What makes a better nanobody against a Halomonas urease-associated protein

Target, the urease-associated protein from Halomonas sp. HAL1: MLQLRPNCECCDKDLPPDAAAVICSFECTFCPECANGVLAGSCPNCGGHFSPRPVRPSHLLDKYPASSERIVKAP

Starting nanobody, numbered sequentially along the chain: QVQLVESGGGLVRTGGSLRLSCAASGSLSSLSTTKWYRQAPGLQREWIATIFARGLVVYASSVEGRFTGSRENEETVYLYLNNLEPEDTAVYYCEVYDHPIRRYYWGQGTQVTVSS

Folding the sequences together gives this model.
Amino acid sequence: MLQLRPNCECCDKDLPPDAAAVICSFECTFCPECANGVLAGSCPNCGGHFSPRPVRPSHLLDKYPASSERIVKAP
Amino acid sequence: QVQLVESGGGLVRTGGSLRLSCAASGSLSSLSTTKWYRQAPGLQREWIATIFARGLVVYASSVEGRFTGSRENEETVYLYLNNLEPEDTAVYYCEVYDHPIRRYYWGQGTQVTVSS
């Protein structure tokens, strides 16, 4: 299932599970501004295109939460 | 499994340059992202650059224009530090995220010390 990652992997801005975000087929996650700007519509890791990230209904987030694991993780 | 090793740190005078390396001890996918961080004593860890799998590099404003990231291959990246200032003194760390297997790897860090 989708992780619903917590941040834009380009600019590091927060992307809560109900925020507008885009994903590639490996779920690399970006804000729309980075996707349309510096990334020019292509994932910088796989080269594939983006799709809008689906919003998980809020009543399901209690049982199936979004990932809190930021792509930046301190030891 | 995979371990990251940062290297290339050292003591340099203000205005000097260093090249840091981040090398994986095992195989990474071709879809890994590498980030560079630094941490000075008593300060929070600071993100400084991201090197994406296809070679695009984005920088924090604090280092843009002075630092240059590059990807050598799937397991090795470099960070070129130019026009170093005493404020750049820190331990520099790399982090790799391997997107297909959803795993993080961190290194132990390499010390950079910039004297006036």

All structures and binding effects described here were predicted, not measured.

1. The starting design, serving as the parent sequence, was changed by two swaps: isoleucine in place of Leu31 in CDR1 and leucine in place of Phe52 in CDR2. Leu31 had touched the target's Phe26 and Cys46, while Phe52 lay against Glu9, Cys10, Phe30 and Pro44. Predicted binding was impaired. Ile31 added a contact with target Asn45, but Leu52 reached only Pro44. The lost aromatic coverage was the likelier cause, though neither swap was tested alone.

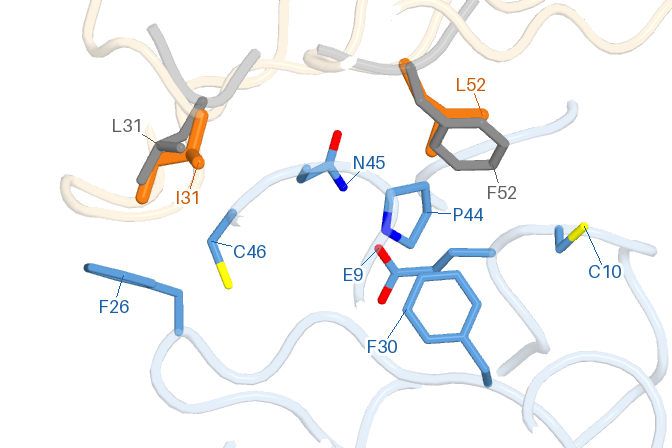
Leucine in place of Phe52 and isoleucine in place of Leu31, with old side chains gray, new ones orange and target residues, including Phe26, Phe30 and Pro44, blue. The close-ups each come from a single predicted structure, whose polar contacts are dashed; the text goes by what most predictions agree on, which may be fewer bonds.

2. This mutant had leucine in place of Ala53, a CDR2 residue that rested on target Asn45 and shared a backbone hydrogen bond with it. Carrying the swap, the binder was predicted to attach less firmly. Leu53 kept both interactions. Elsewhere, binder Glu95 lost target Val72 and binder Tyr104 gained a hydrogen bond to the backbone of target Glu69, which did not clearly explain the drop.

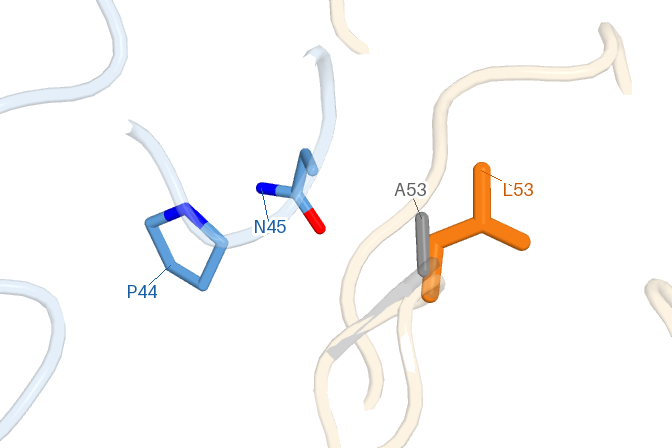
Leucine in place of Ala53, beside target Pro44 and Asn45.

3. Arginine went in place of CDR1's Lys35, which had touched target Val72, and aspartate in place of Ala53, on target Asn45. The computed verdict was that the pair greatly weakened binding. Asp53 held on to Asn45, but Arg35 only grazed target Asn7, Cys8, Glu9 and Asp12. In the binder's framework, Tyr37 also lost Val72, while Trp47 met target Cys11 and Asp12. Losing hydrophobic contact with Val72 may have hurt, as may the new charge at 53.

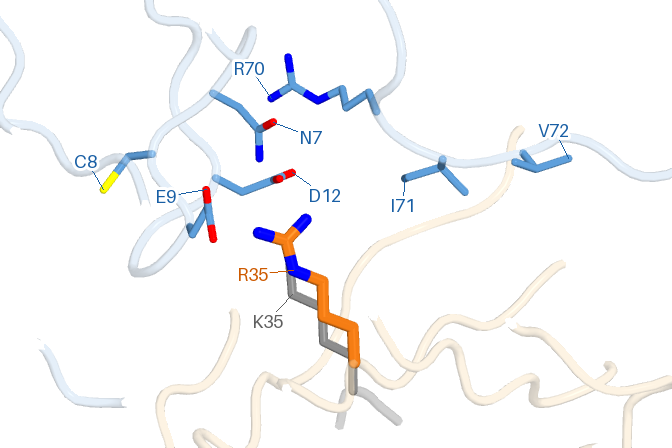
Arginine in place of Lys35, with target Asn7, Cys8, Glu9, Asp12 and Val72.

4. Here glutamate stood in place of Phe52, and leucine in place of Arg102. Phe52 had covered the target's Cys10, Phe30 and Pro44 patch, while Arg102 in CDR3 touched target Gln3 and formed a salt bridge with Glu27, close to the like-charged Arg5. With both swaps included, the binder was expected to fall far short of the parent sequence. No reliable bound arrangement emerged. Plausibly, a carboxylate suited this greasy patch beside Glu9 poorly, and losing the salt bridge added to the cost.

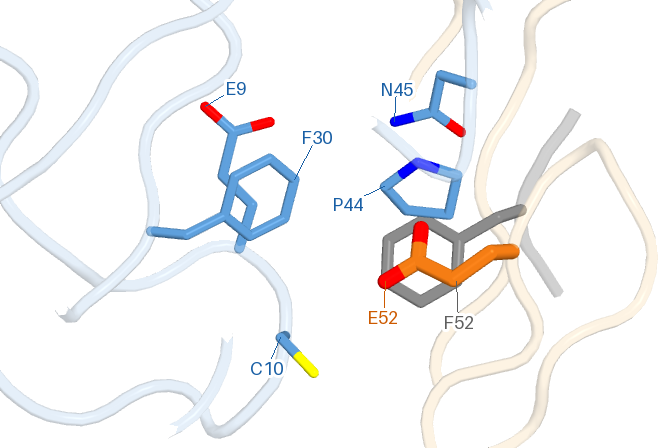
Glutamate in place of Phe52, with target Glu9, Cys10, Phe30 and Pro44.

5. The binder was changed by aspartate in place of Phe52 and leucine in place of Arg102, affecting the same patch and the same salt bridge to target Glu27. A large impairment of predicted binding followed, and the model could not place the binder with confidence. The shorter acid presumably shared glutamate's problem, though the part played by Leu102 remained unresolved.

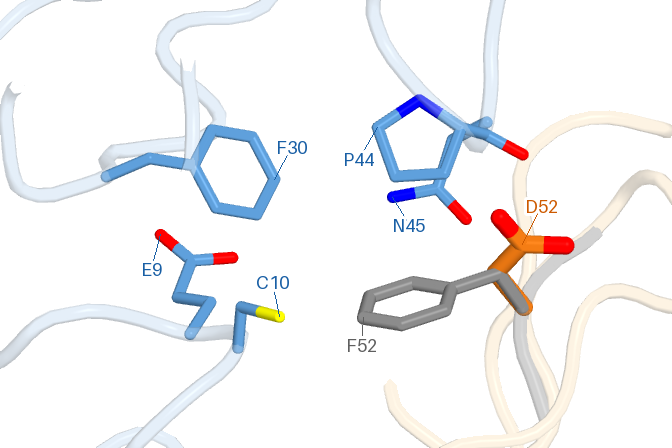
Aspartate in place of Phe52, overlaid on the parent's pose near target Glu9, Cys10, Phe30 and Pro44.

6. Asparagine went in place of Phe52, the ring over target Cys10, Phe30 and Pro44, with nothing else altered. This mutant was predicted to attach far less firmly, and its position on the target was uncertain. Since asparagine is neutral and Arg102 was intact, removing the large nonpolar ring appeared to be damaging enough without any added charge.

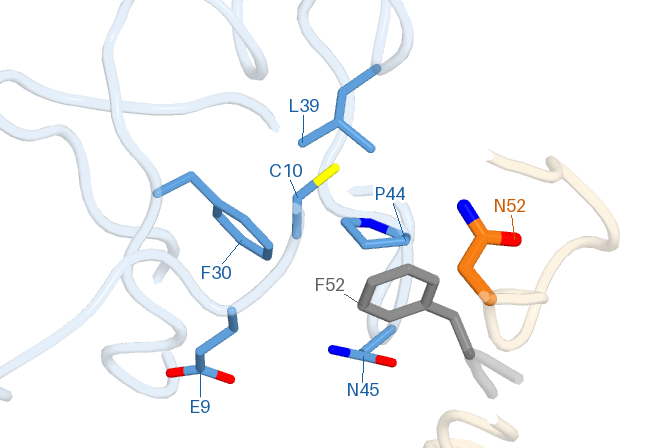
Asparagine in place of Phe52, among target Glu9, Cys10, Phe30, Leu39 and Pro44.

7. Alanine was put in place of Thr33, a CDR1 residue hydrogen-bonded to target Asn45. The model's guess was that this weakened binding severely, and it settled on no dependable complex. Alanine has no hydroxyl, so I inferred that this small polar contact helped to anchor the binder.

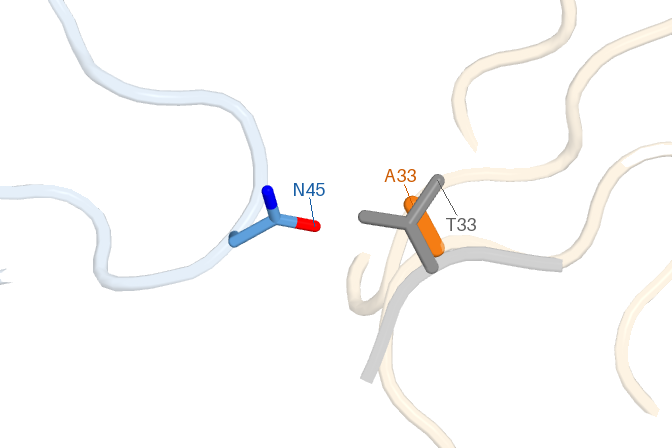
Alanine in place of Thr33, overlaid on the parent's pose beside target Asn45.

8. This mutant combined isoleucine in place of Leu31, which touched target Phe26 and Cys46, with leucine in place of Val58, a CDR2 residue on target Cys10. With both included, it was predicted to outbind the parent sequence, and it became the new parent. Ile31 again added Asn45 and Leu58 stayed on Cys10, although binder Phe52 lost Glu9 and binder Leu56 lost target Val38. A snugger hydrophobic fit was plausible, but neither swap could be credited separately.

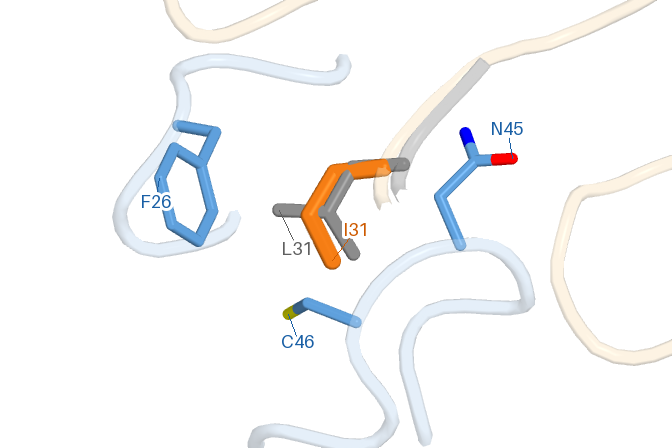
Isoleucine in place of Leu31, with target Phe26, Asn45 and Cys46.

9. The binder was changed by arginine in place of Tyr97, a CDR3 residue lying on target Ile71. There was no net effect on predicted binding, so the parent stayed. Arg97 lay against target Arg5 instead, bringing like charges together, while binder Arg102 ceased to be near Arg5. One repulsion may simply have replaced another.

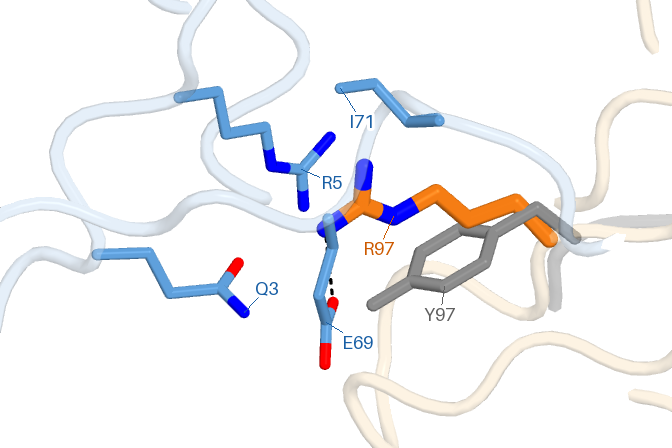
Arginine in place of Tyr97, with target Gln3, Arg5, Glu69 and Ile71.

10. Isoleucine went in place of Ala53, against target Asn45. Carrying it, the binder was expected to hold on less firmly. The Asn45 contact and backbone hydrogen bond survived, and binder Arg102 even gained a hydrogen bond to the backbone of target Met1. As with leucine here, the contacts did not account for the loss.

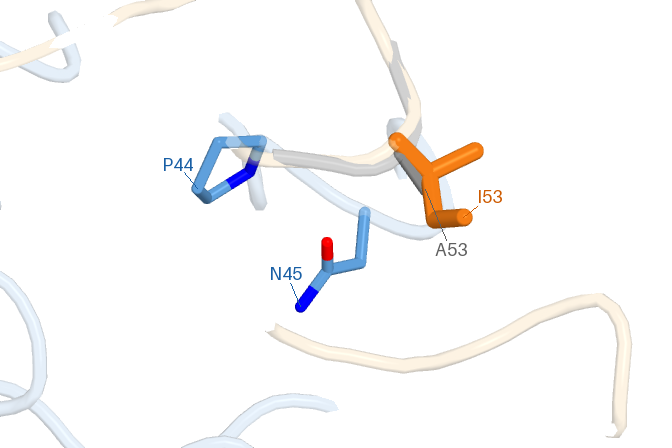
Isoleucine in place of Ala53, beside target Pro44 and Asn45.

11. Alanine was tried in place of Ser32 in CDR1, which only brushed target Asn45. The calculation suggested that this left binding essentially unchanged, and the swap was not kept. Ala32 was just as peripheral, and binder Trp106 picked up target Ala74. The serine hydroxyl apparently contributed little.

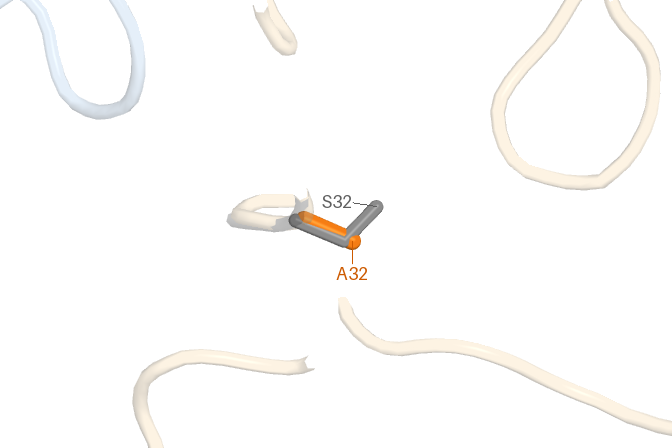
Alanine in place of Ser32, with no target residue near enough to draw.

12. Aspartate went in place of Leu58, which rested on target Cys10. With this swap included, the binder was predicted to underperform the parent sequence badly, and no trustworthy pose was found. Valine and leucine had both served here, so stripping water from a charged group against the cysteine was probably too costly.

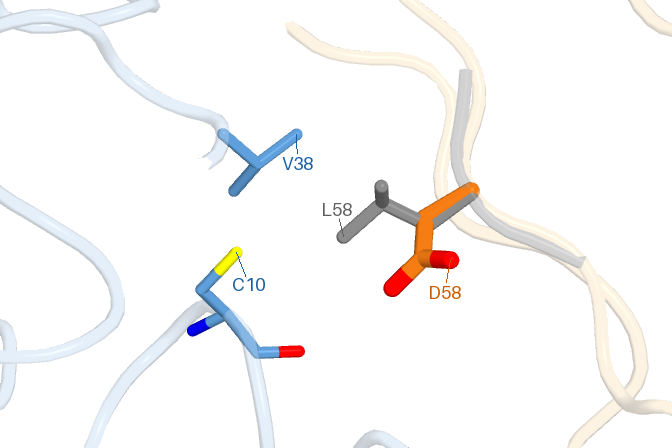
Aspartate in place of Leu58, overlaid on the parent's pose near target Cys10 and Val38.

13. The binder was changed by phenylalanine in place of Ala53, on target Asn45, and leucine in place of Arg54. That CDR2 arginine had lain along target Pro44, Asn45, Cys46 and Gly47, with a backbone-to-backbone hydrogen bond to Pro44. Predicted binding showed no net change, and the parent stayed. Both backbone bonds persisted and Leu54 lost only Gly47, while binder Lys35 reached target Ile71 and Leu56 reached Pro44. Since a ring was tolerated in this pairing, bulk alone seemed not to explain the earlier losses at 53.

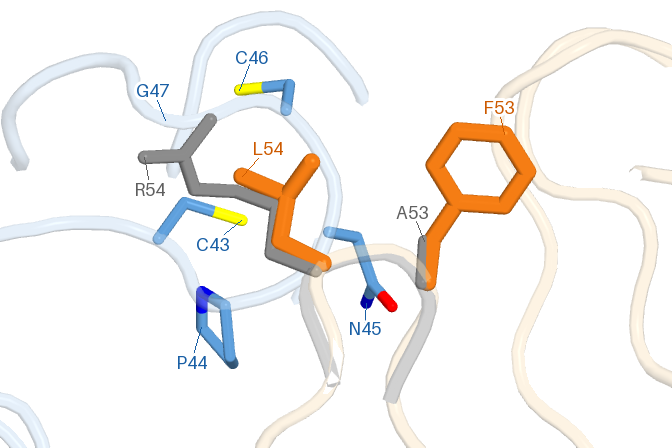
Leucine in place of Arg54 and phenylalanine in place of Ala53, along target Cys43 to Gly47.

14. Leucine in place of Arg54, along target Pro44 to Gly47, was then tested alone. The mutant was predicted to attach about as firmly as the parent and was not adopted. Leu54 gave up Cys46 and Gly47 but kept Pro44, Asn45 and the backbone bond. Binder Lys35 gained contact and a hydrogen bond with target Ile71, and binder Gln44 met target Pro75. The main chain at 54 seemed to matter more than the charge.

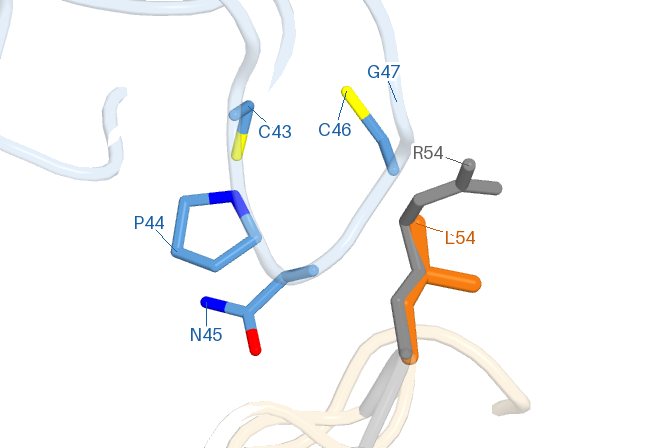
Leucine in place of Arg54, along target Cys43 to Gly47.

15. Isoleucine in place of Thr33, the hydrogen-bond partner of target Asn45, was paired with leucine in place of Arg54, beside target Pro44. The prediction was that they weakened binding. Ile33 scarcely reached Asn45, while Leu54 behaved as before and binder Tyr104 gained target Lys73. Because Leu54 alone had been neutral, the missing hydroxyl was the likely cause. Isoleucine shares threonine's branching but cannot make its side-chain hydrogen bond.

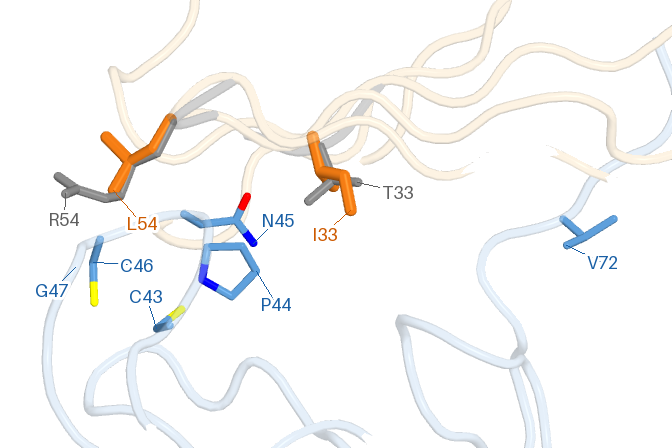
Isoleucine in place of Thr33 and leucine in place of Arg54, with target Pro44, Asn45 and Val72.

16. Phenylalanine went in place of Lys35, which had no steady target contact in the current parent. With it included, the binder was expected to outbind the parent sequence, so the swap was carried forward. Phe35 settled against target Ile71 and Val72, and binder Tyr37 gained contact with target Lys73 and a hydrogen bond to its backbone. The ring probably gave those two aliphatic residues a better partner than a flexible, charged chain could.

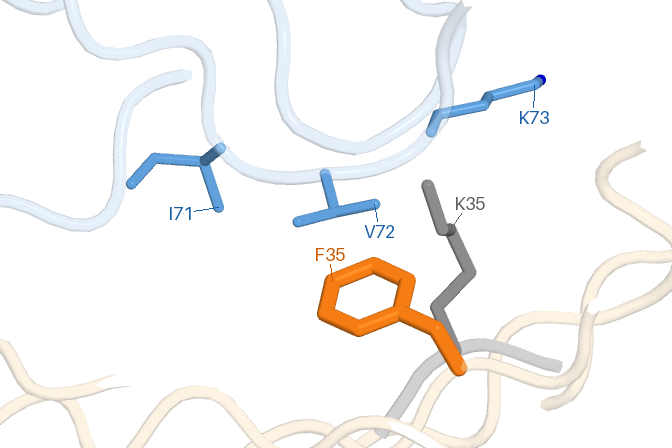
Phenylalanine in place of Lys35, with target Ile71, Val72 and Lys73.

17. The binder was changed by leucine in place of Arg54, along target Pro44 to Gly47, and serine in place of Tyr104. That CDR3 tyrosine had touched target Glu69, Ile71 and Val72 and hydrogen-bonded to the backbone of Arg70. Predicted binding was enhanced, and both swaps were kept. Leu54 retained Pro44 and Asn45, while Ser104 only skimmed Glu69 and Lys73. In the framework, Gln44 met target Pro75, Arg45 hydrogen-bonded to the Lys73 backbone, and Trp47 moved from Lys73 to Val72. The smaller serine may have let the target's tail settle against the framework, but it was never tested alone, and Leu54 had been neutral only in an earlier parent.

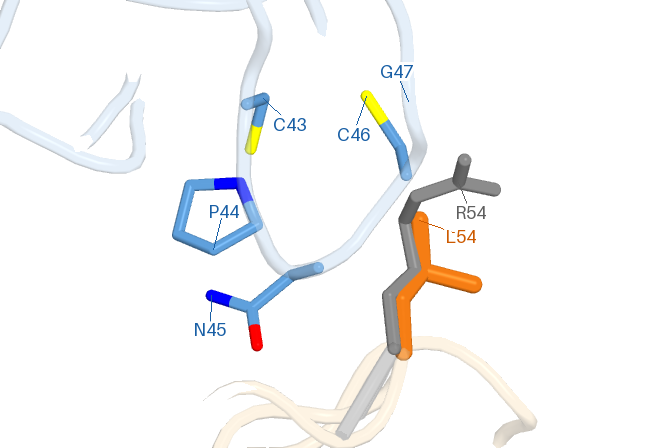
Leucine in place of Arg54, beside target Pro44, Asn45, Cys46 and Gly47.

That mutant was the best overall, carrying Ile31, Phe35, Leu54, Leu58 and Ser104. Its interface was modelled with confidence, and it was predicted to bind far better than the starting design.

Final sequence: QVQLVESGGGLVRTGGSLRLSCAASGSLSSISTTFWYRQAPGLQREWIATIFALGLVLYASSVEGRFTGSRENEETVYLYLNNLEPEDTAVYYCEVYDHPIRRSYWGQGTQVTVSS

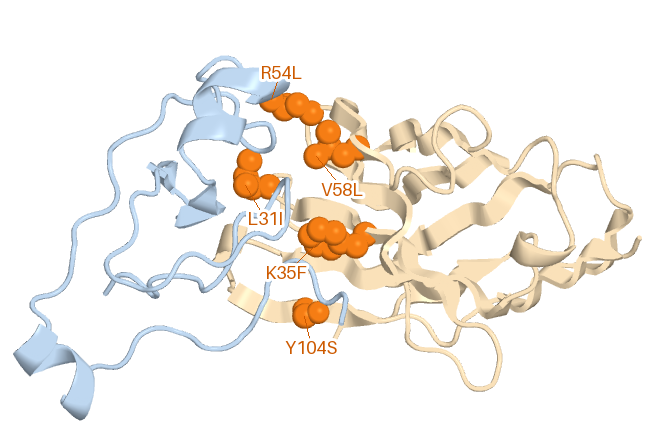
The final complex, with the target pale blue, the binder pale orange and the side chains that differ from the start as orange spheres.

Around target Pro44 and Asn45, the predictions favored a hydrogen-bonding threonine at binder position 33 and intact backbone bonds from 53 and 54. Alanine was the safe choice at 53, while 54 accepted arginine or leucine. On the target's Cys10, Phe30 and Pro44 patch, they favored phenylalanine at 52 and an aliphatic residue at 58, where leucine came paired with Ile31 on target Phe26 and Cys46.

Along the target's tail, they favored phenylalanine at 35 against Ile71 and Val72, and possibly a small residue at 104. In the final model, binder Glu95 and Arg102 formed salt bridges with target Lys73 and Glu27, and binder His99 hydrogen-bonded to target Arg5 and Asn45, though none was varied alone. The predictions argued against polar or acidic side chains at 52, aspartate at 58, leucine or isoleucine at 53, and any loss of the hydroxyl at 33.